Tuning a nanobody against the protease Prp

The surface this nanobody covers on Prp, a ribosomal processing cysteine protease from a Bacillota bacterium, is a stretch of beta strands and adjoining loops. Lysines and glutamates surround a small hydrophobic patch. Every structure and outcome here is a computed prediction rather than a measurement.

The target sequence: MIEIKVKRDNKGNPVNIEIQGHALFAPHGNDIVCAAVSVLTQTIIFALEDLVGLKLPVKMEEGYLLIAPPAKMGKEQEEKCHLLLETMLLGLEETAKAYPRYILFKD

The starting nanobody: QVQLQESGGGLVQAGGSLRLSCKASGIVDSILEITWYRQAPGKERELVALITFTGSTYTVDSVKGRFTISRDNVQNTVYLEMNNLKPEDTAVYYCNALLRDSPDEYWGQGTQVTVSS

Numbering runs sequentially along each chain, without an antibody scheme. The binder uses all three CDR loops and part of its framework. Each variant is built on the best design so far, the current lead, and compared with it.

The first variant combines E33A in CDR1 with T52L in CDR2. Binder Glu33 forms a salt bridge with target Lys59 and a hydrogen bond with Tyr64, while Thr52 hydrogen-bonds to target Glu18. Under these mutations, predicted affinity moves upward, and both are kept. Ala33 makes no lasting contact, and Leu52 rests against target Glu18 and Leu66. Neither mutation can take the credit from this comparison alone.

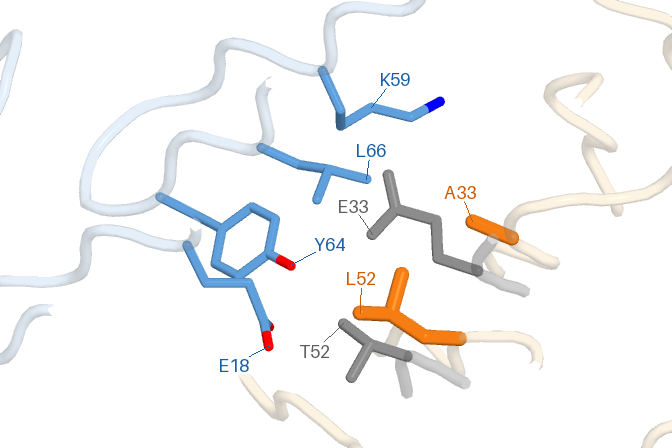
T52L and E33A, with old side chains gray, new ones orange, and target Glu18, Lys59, Tyr64 and Leu66 blue. Each close-up shows one of several predicted models, with close polar atoms joined by dashes; some don't hold up in repeat predictions, and the text doesn't count them.

Next come S56R in CDR2 and P103Y in CDR3. Ser56 hydrogen-bonds to target Lys5 and Glu18, and Pro103 leans on target Lys55. The pair greatly weakens predicted affinity and is dropped. No reliable bound arrangement emerges, so crowding by either larger side chain is only a guess.

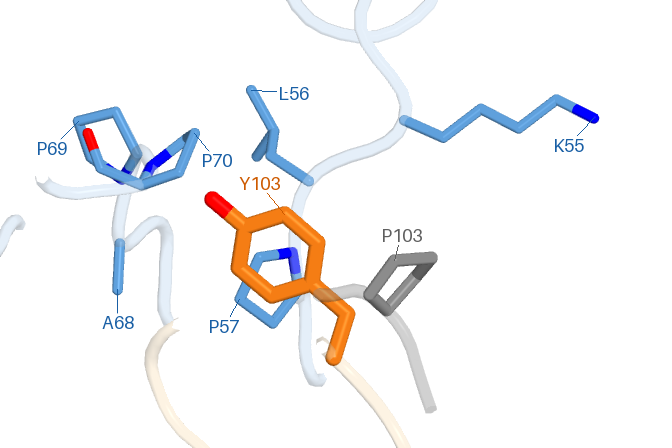
P103Y beside target Lys55, Leu56 and Pro57.

L50H changes a CDR2 leucine that lies against target Tyr64. Predicted binding trails that of the current lead, so leucine stays. His50 touches target Lys59 and Tyr64 and even hydrogen-bonds to the latter, but that bond probably cannot replace the fit of an aliphatic side chain.

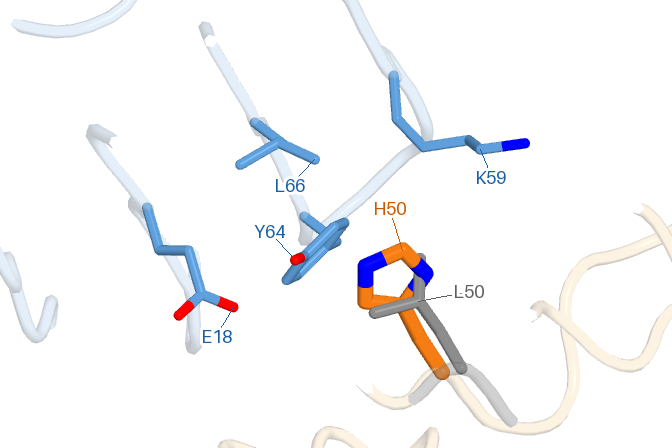
L50H among target Glu18, Lys59, Tyr64 and Leu66.

F53D replaces a CDR2 phenylalanine that only grazes target Asn16. This variant is a stronger predicted binder and becomes the current lead. Asp53 also just grazes Asn16, but binder Leu32 gains contact with target Pro57, and binder Arg100 gains hydrogen bonds to Asn16 and the Val15 backbone. A small polar residue may suit this edge better than a poorly buried ring.

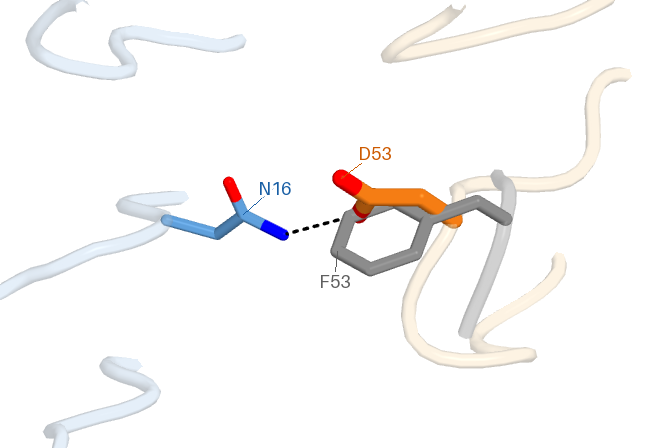
F53D next to target Asn16.

L52Y and L98N alter two leucines: Leu52 touches target Glu18 and Leu66, and Leu98, in CDR3, sits against target Pro57 and Lys59. Together they sharply decrease predicted affinity and are discarded. The complex cannot be modelled with confidence. Extra bulk at 52, lost hydrophobic contact at 98, or both could be responsible.

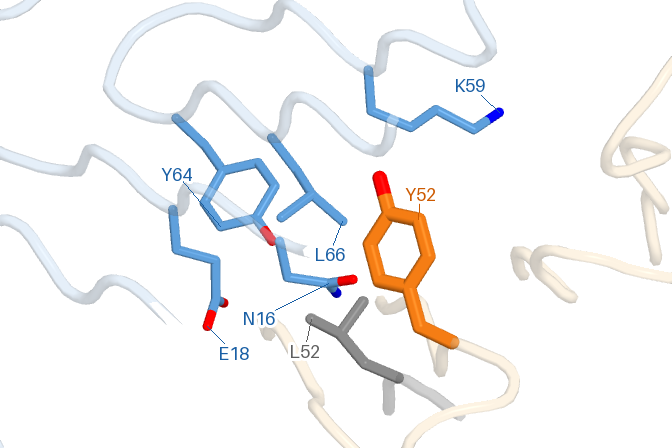
L52Y near target Glu18, Tyr64 and Leu66.

D101I removes a CDR3 aspartate that hydrogen-bonds to the backbone of target Ala71. Under this mutation, predicted affinity hardly moves, and the current lead stands. Ile101 only brushes Ala71, while binder Arg100 gains a backbone-to-backbone hydrogen bond with it, which may compensate.

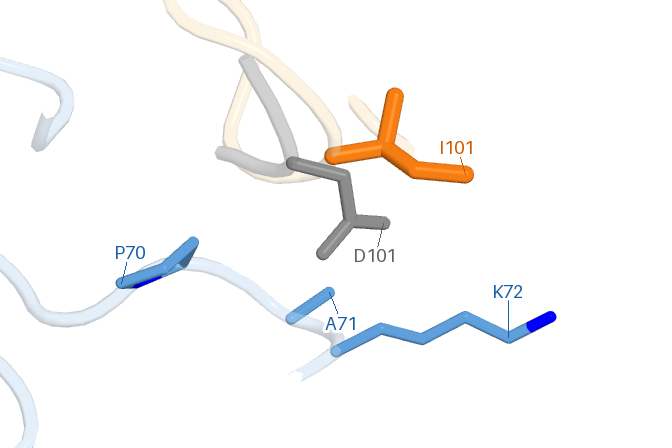
D101I beside target Pro70, Ala71 and Lys72.

R100L replaces the neighboring arginine, which hydrogen-bonds to target Asn16 and the Val15 backbone. It weakens predicted affinity and is not kept. Leu100 finds no stable partner, suggesting that this position needs arginine's reach and hydrogen-bond donors.

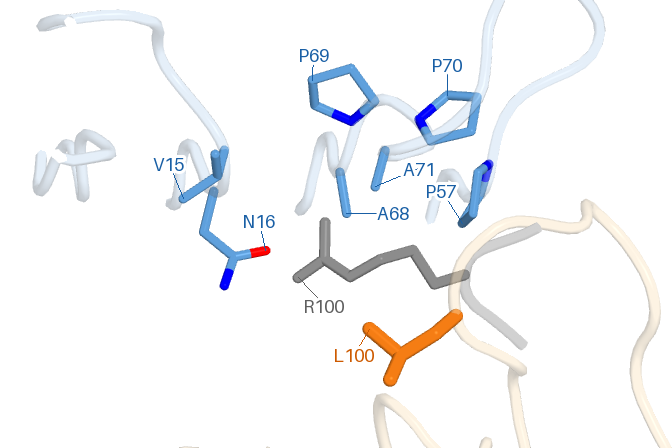
R100L with target Val15, Asn16, Pro69 and Ala71.

L98E puts a carboxylate where leucine meets target Pro57 and Lys59. Predicted binding falls far behind that of the current lead, which stays. The variant has no dependable placement on the target. A nearby lysine might seem to invite an acid, but the proline ring and the lysine's hydrocarbon stem probably favor a nonpolar partner.

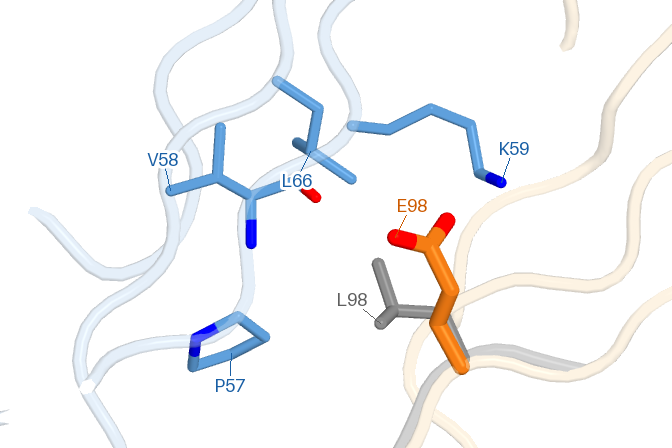
L98E laid onto the earlier design's pose, near target Pro57, Val58, Lys59 and Leu66.

Y58W enlarges a CDR2 aromatic that rests on target Gln20 and Tyr64. The variant is predicted to be about as effective a binder, so tyrosine remains. Trp58 keeps both partners, which suggests that either ring supplies the broad face this spot takes.

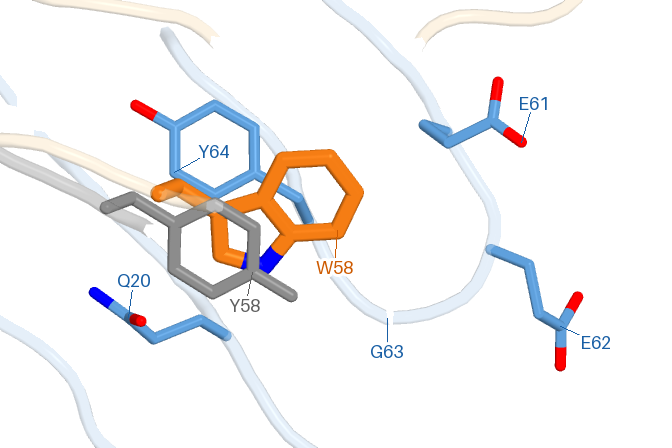
Y58W with target Gln20, Gly63 and Tyr64.

D53S and S102L change two peripheral residues: Asp53 skims target Asn16, and Ser102, in CDR3, skims target Pro57. The pair does not appreciably alter predicted affinity and is left behind. Ser53 has no persistent contact, and Leu102 just reaches target Lys55. Binder Asp104 gains a salt bridge to Lys55 as Glu105 loses its bridge to target Lys59, so gains and losses may cancel.

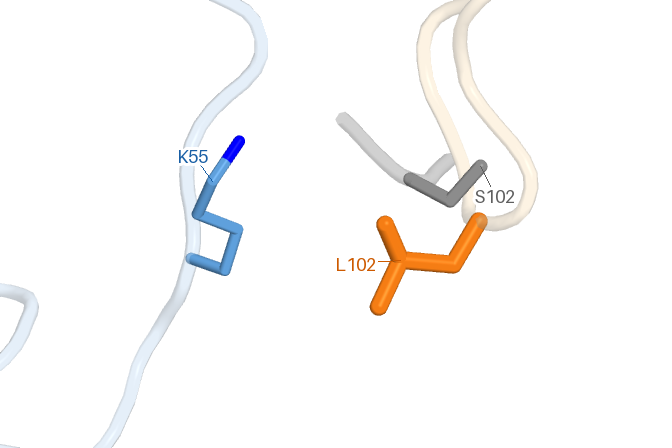
S102L next to target Lys55.

S30D adds a negative charge in CDR1, where serine has no regular contact with the target. Under S30D, predicted affinity rises, and the variant becomes the current lead. Asp30 makes no lasting contact either, though binder Arg100 and Asp101 engage the target's Ala71 and Lys72 loop more closely. Direct contacts do not explain the gain; a shift in loop shape or longer-range attraction to the lysines might.

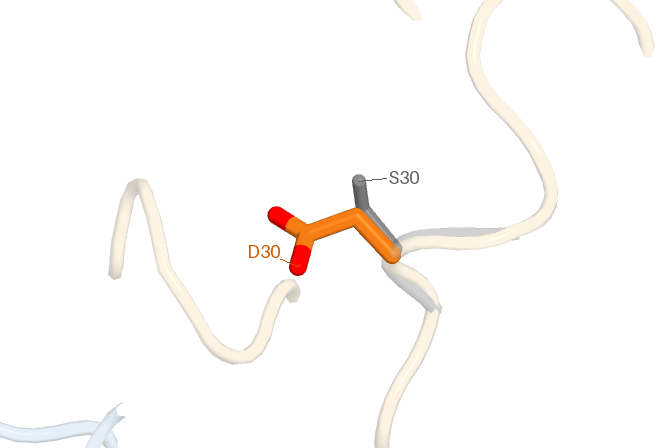
S30D, with no target residue close enough to draw.

D53W puts a large ring in place of an aspartate that now hydrogen-bonds to target Asn16. It weakens predicted affinity, and aspartate stays. Trp53 settles on nothing, and CDR3 loses some packing. As with phenylalanine, an aromatic here seems to have little surface to bury against.

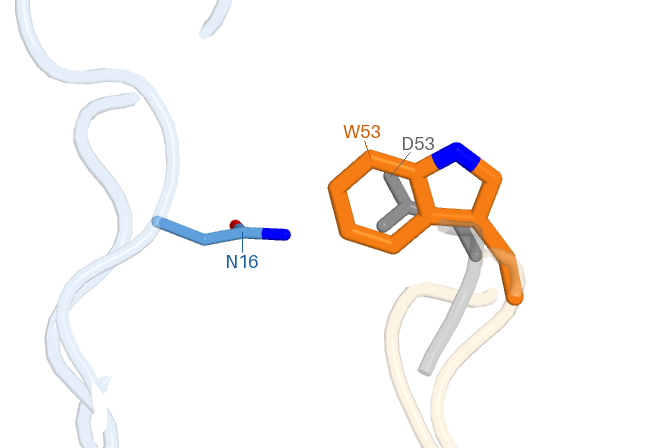
D53W next to target Asn16.

D101G strips the side chain from a residue that now lies against target Ala71 and Lys72 and hydrogen-bonds to their backbone. Predicted binding resembles that of the current lead, which is retained. Gly101 hardly reaches Ala71. Together with D101I, this suggests that the aspartate's contacts add little net benefit.

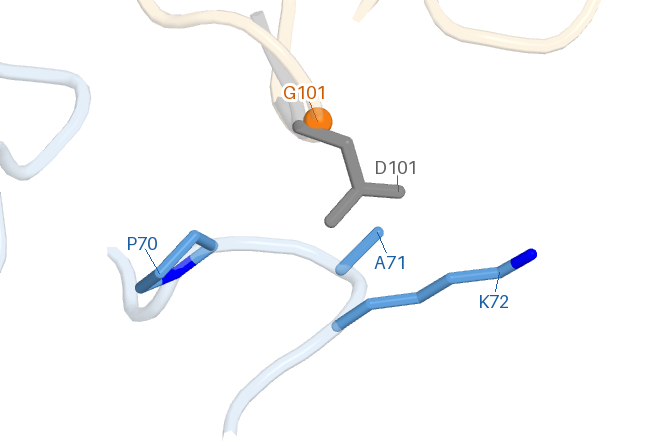
D101G beside target Pro70, Ala71 and Lys72.

L52T restores the original threonine where leucine touches target Glu18 and Leu66. This variant is a stronger predicted binder and becomes the current lead. Thr52 keeps only the Leu66 contact, so the contacts offer no clear reason. The result hints that E33A drove the first gain, although the surrounding sequence has changed since.

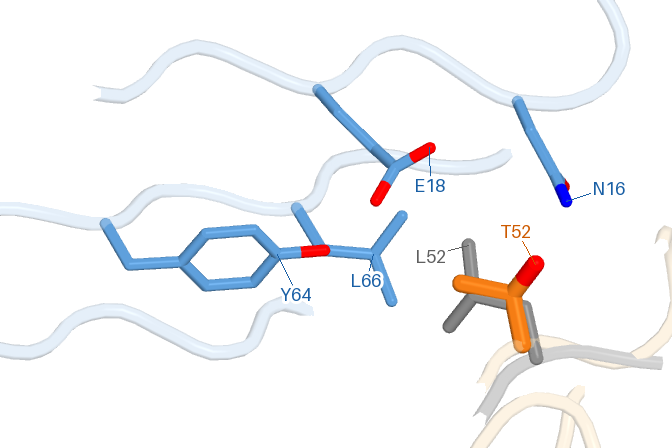
L52T among target Asn16, Glu18, Tyr64 and Leu66.

S56L and Y58F each remove a hydroxyl from CDR2. Ser56 hydrogen-bonds to target Lys5 and Glu18, and Tyr58 rests on target Gln20 and Tyr64. The changes decrease predicted affinity and are dropped. Phe58 keeps the ring's contacts, while Leu56 touches target Lys5, Lys7 and Glu18 without hydrogen bonds. Losing the serine's bonds is the likelier cause, though it is not isolated.

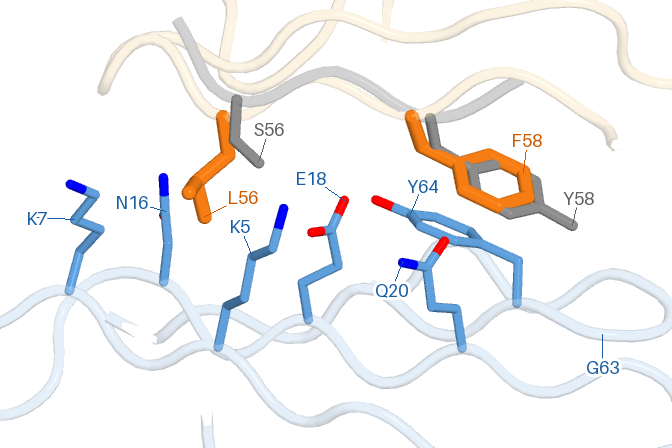
Y58F and S56L with target Lys5, Lys7, Glu18, Gln20 and Tyr64.

L98R brings a positive charge to the leucine's place against target Pro57 and Lys59. Under L98R, predicted affinity drops steeply, so leucine stays. No trustworthy bound structure results. With both charges faring badly, loss of hydrophobic packing is a better explanation than repulsion from Lys59 alone.

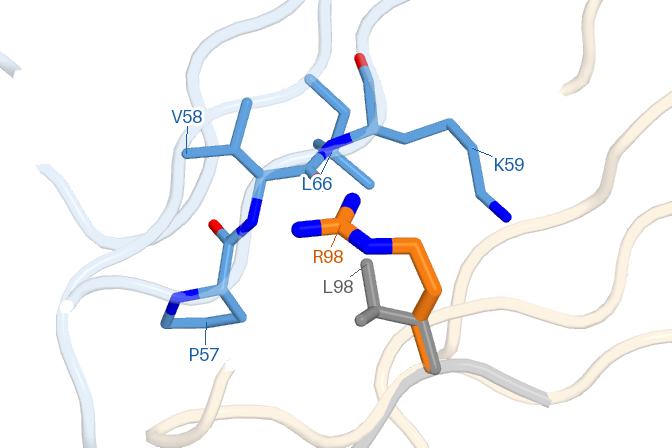
L98R laid onto the earlier design's pose, near target Pro57, Val58, Lys59 and Leu66.

L50W enlarges the leucine now nestled against target Lys59 and Tyr64. It greatly weakens predicted affinity and is rejected. Trp50 touches target Glu61 and Tyr64 instead, and binder Thr52 loses target Leu66. Considering histidine too, this space seems shaped for leucine rather than a rigid ring.

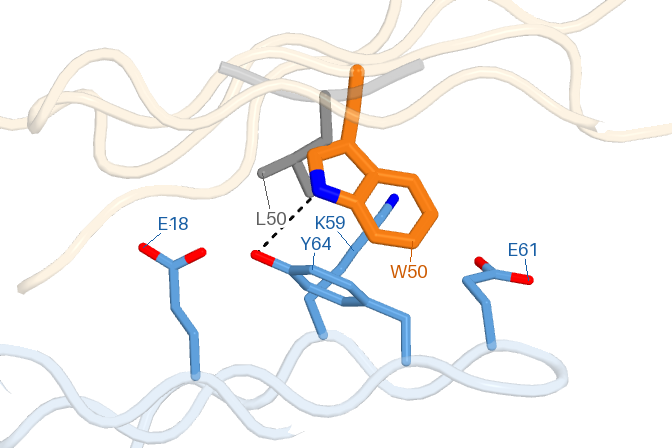
L50W among target Glu18, Lys59, Glu61 and Tyr64.

L32P and T35I both fall in CDR1. Leu32 covers target Pro57, Leu66 and Ala68, while Thr35 lightly touches target Lys59. Predicted binding trails that of the current lead, and neither is kept. Pro32 retains only Ala68, Ile35 presses on Lys59, and framework Tyr37 loses its hold on target Glu61. Poorer coverage of the hydrophobic patch may matter, but either mutation could contribute.

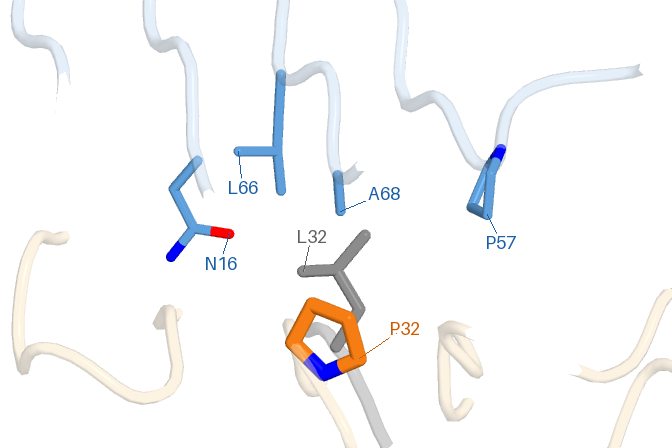
L32P with target Asn16, Pro57, Leu66 and Ala68.

L32M and R100M introduce two methionines. Leu32 covers that same patch, while Arg100 hydrogen-bonds to target Asn16 and the Val15 and Pro69 backbones and lies along Pro70 and Ala71. The changes sharply decrease predicted affinity and are discarded. Met32 keeps leucine's partners, but Met100 merely brushes target Pro57, and CDR2 loses hydrogen bonds. Losing arginine probably contributes, as R100L suggests, though Met32 may add to the cost.

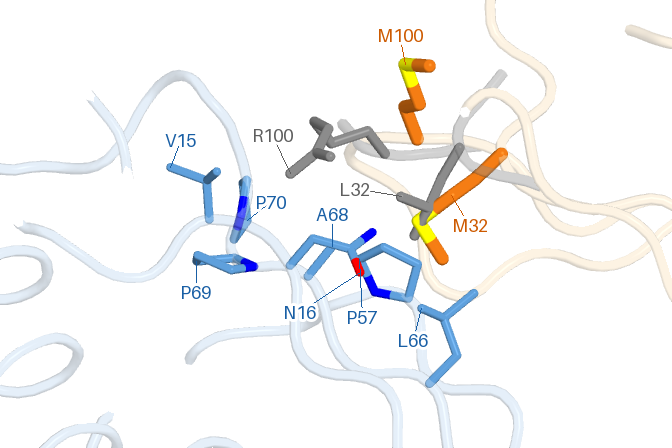
L32M and R100M with target Val15, Asn16, Pro57, Leu66 and Ala68.

The best design overall is the lead established by L52T. It carries S30D, E33A and F53D, with position 52 back at threonine. Its interface is modelled with confidence, and it is predicted to bind far better than the starting nanobody.

Its sequence: QVQLQESGGGLVQAGGSLRLSCKASGIVDDILAITWYRQAPGKERELVALITDTGSTYTVDSVKGRFTISRDNVQNTVYLEMNNLKPEDTAVYYCNALLRDSPDEYWGQGTQVTVSS

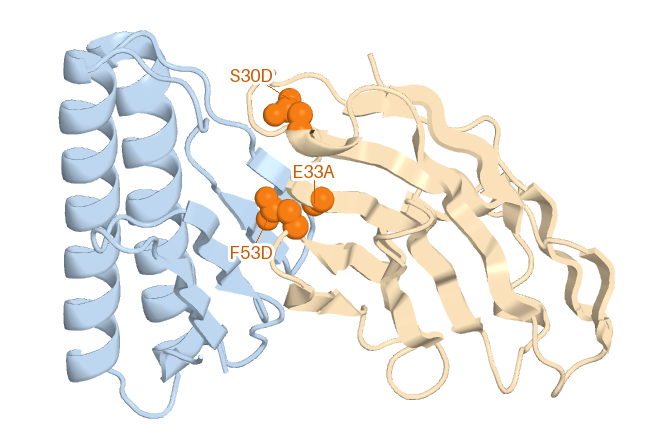
The whole final complex, with the target pale blue, the binder pale orange, and the side chains changed by S30D, E33A and F53D as orange spheres.

Against this target, the predictions favor an aliphatic center with polar anchors around it. Binder Leu32, Leu50 and Leu98 cover the surface formed by target Pro57, Lys59, Tyr64, Leu66 and Ala68, and single mutations support keeping leucine at 50 and 98. Binder Arg100 supplies long-reaching hydrogen bonds, and a small hydroxyl at 56 probably suits target Lys5 and Glu18. Binder Tyr37, Asn96 and Glu105 give target Lys59 polar partners, though none is varied here.

At the edges, the predictions favor aspartate at 30, a small polar residue at 53, threonine over leucine at 52, and probably alanine over glutamate at 33. Position 58 accepts tyrosine or tryptophan, and 101 is tolerant. They argue against charge at 98, rings at 50, large aromatics at 53, and nonpolar replacements for Arg100.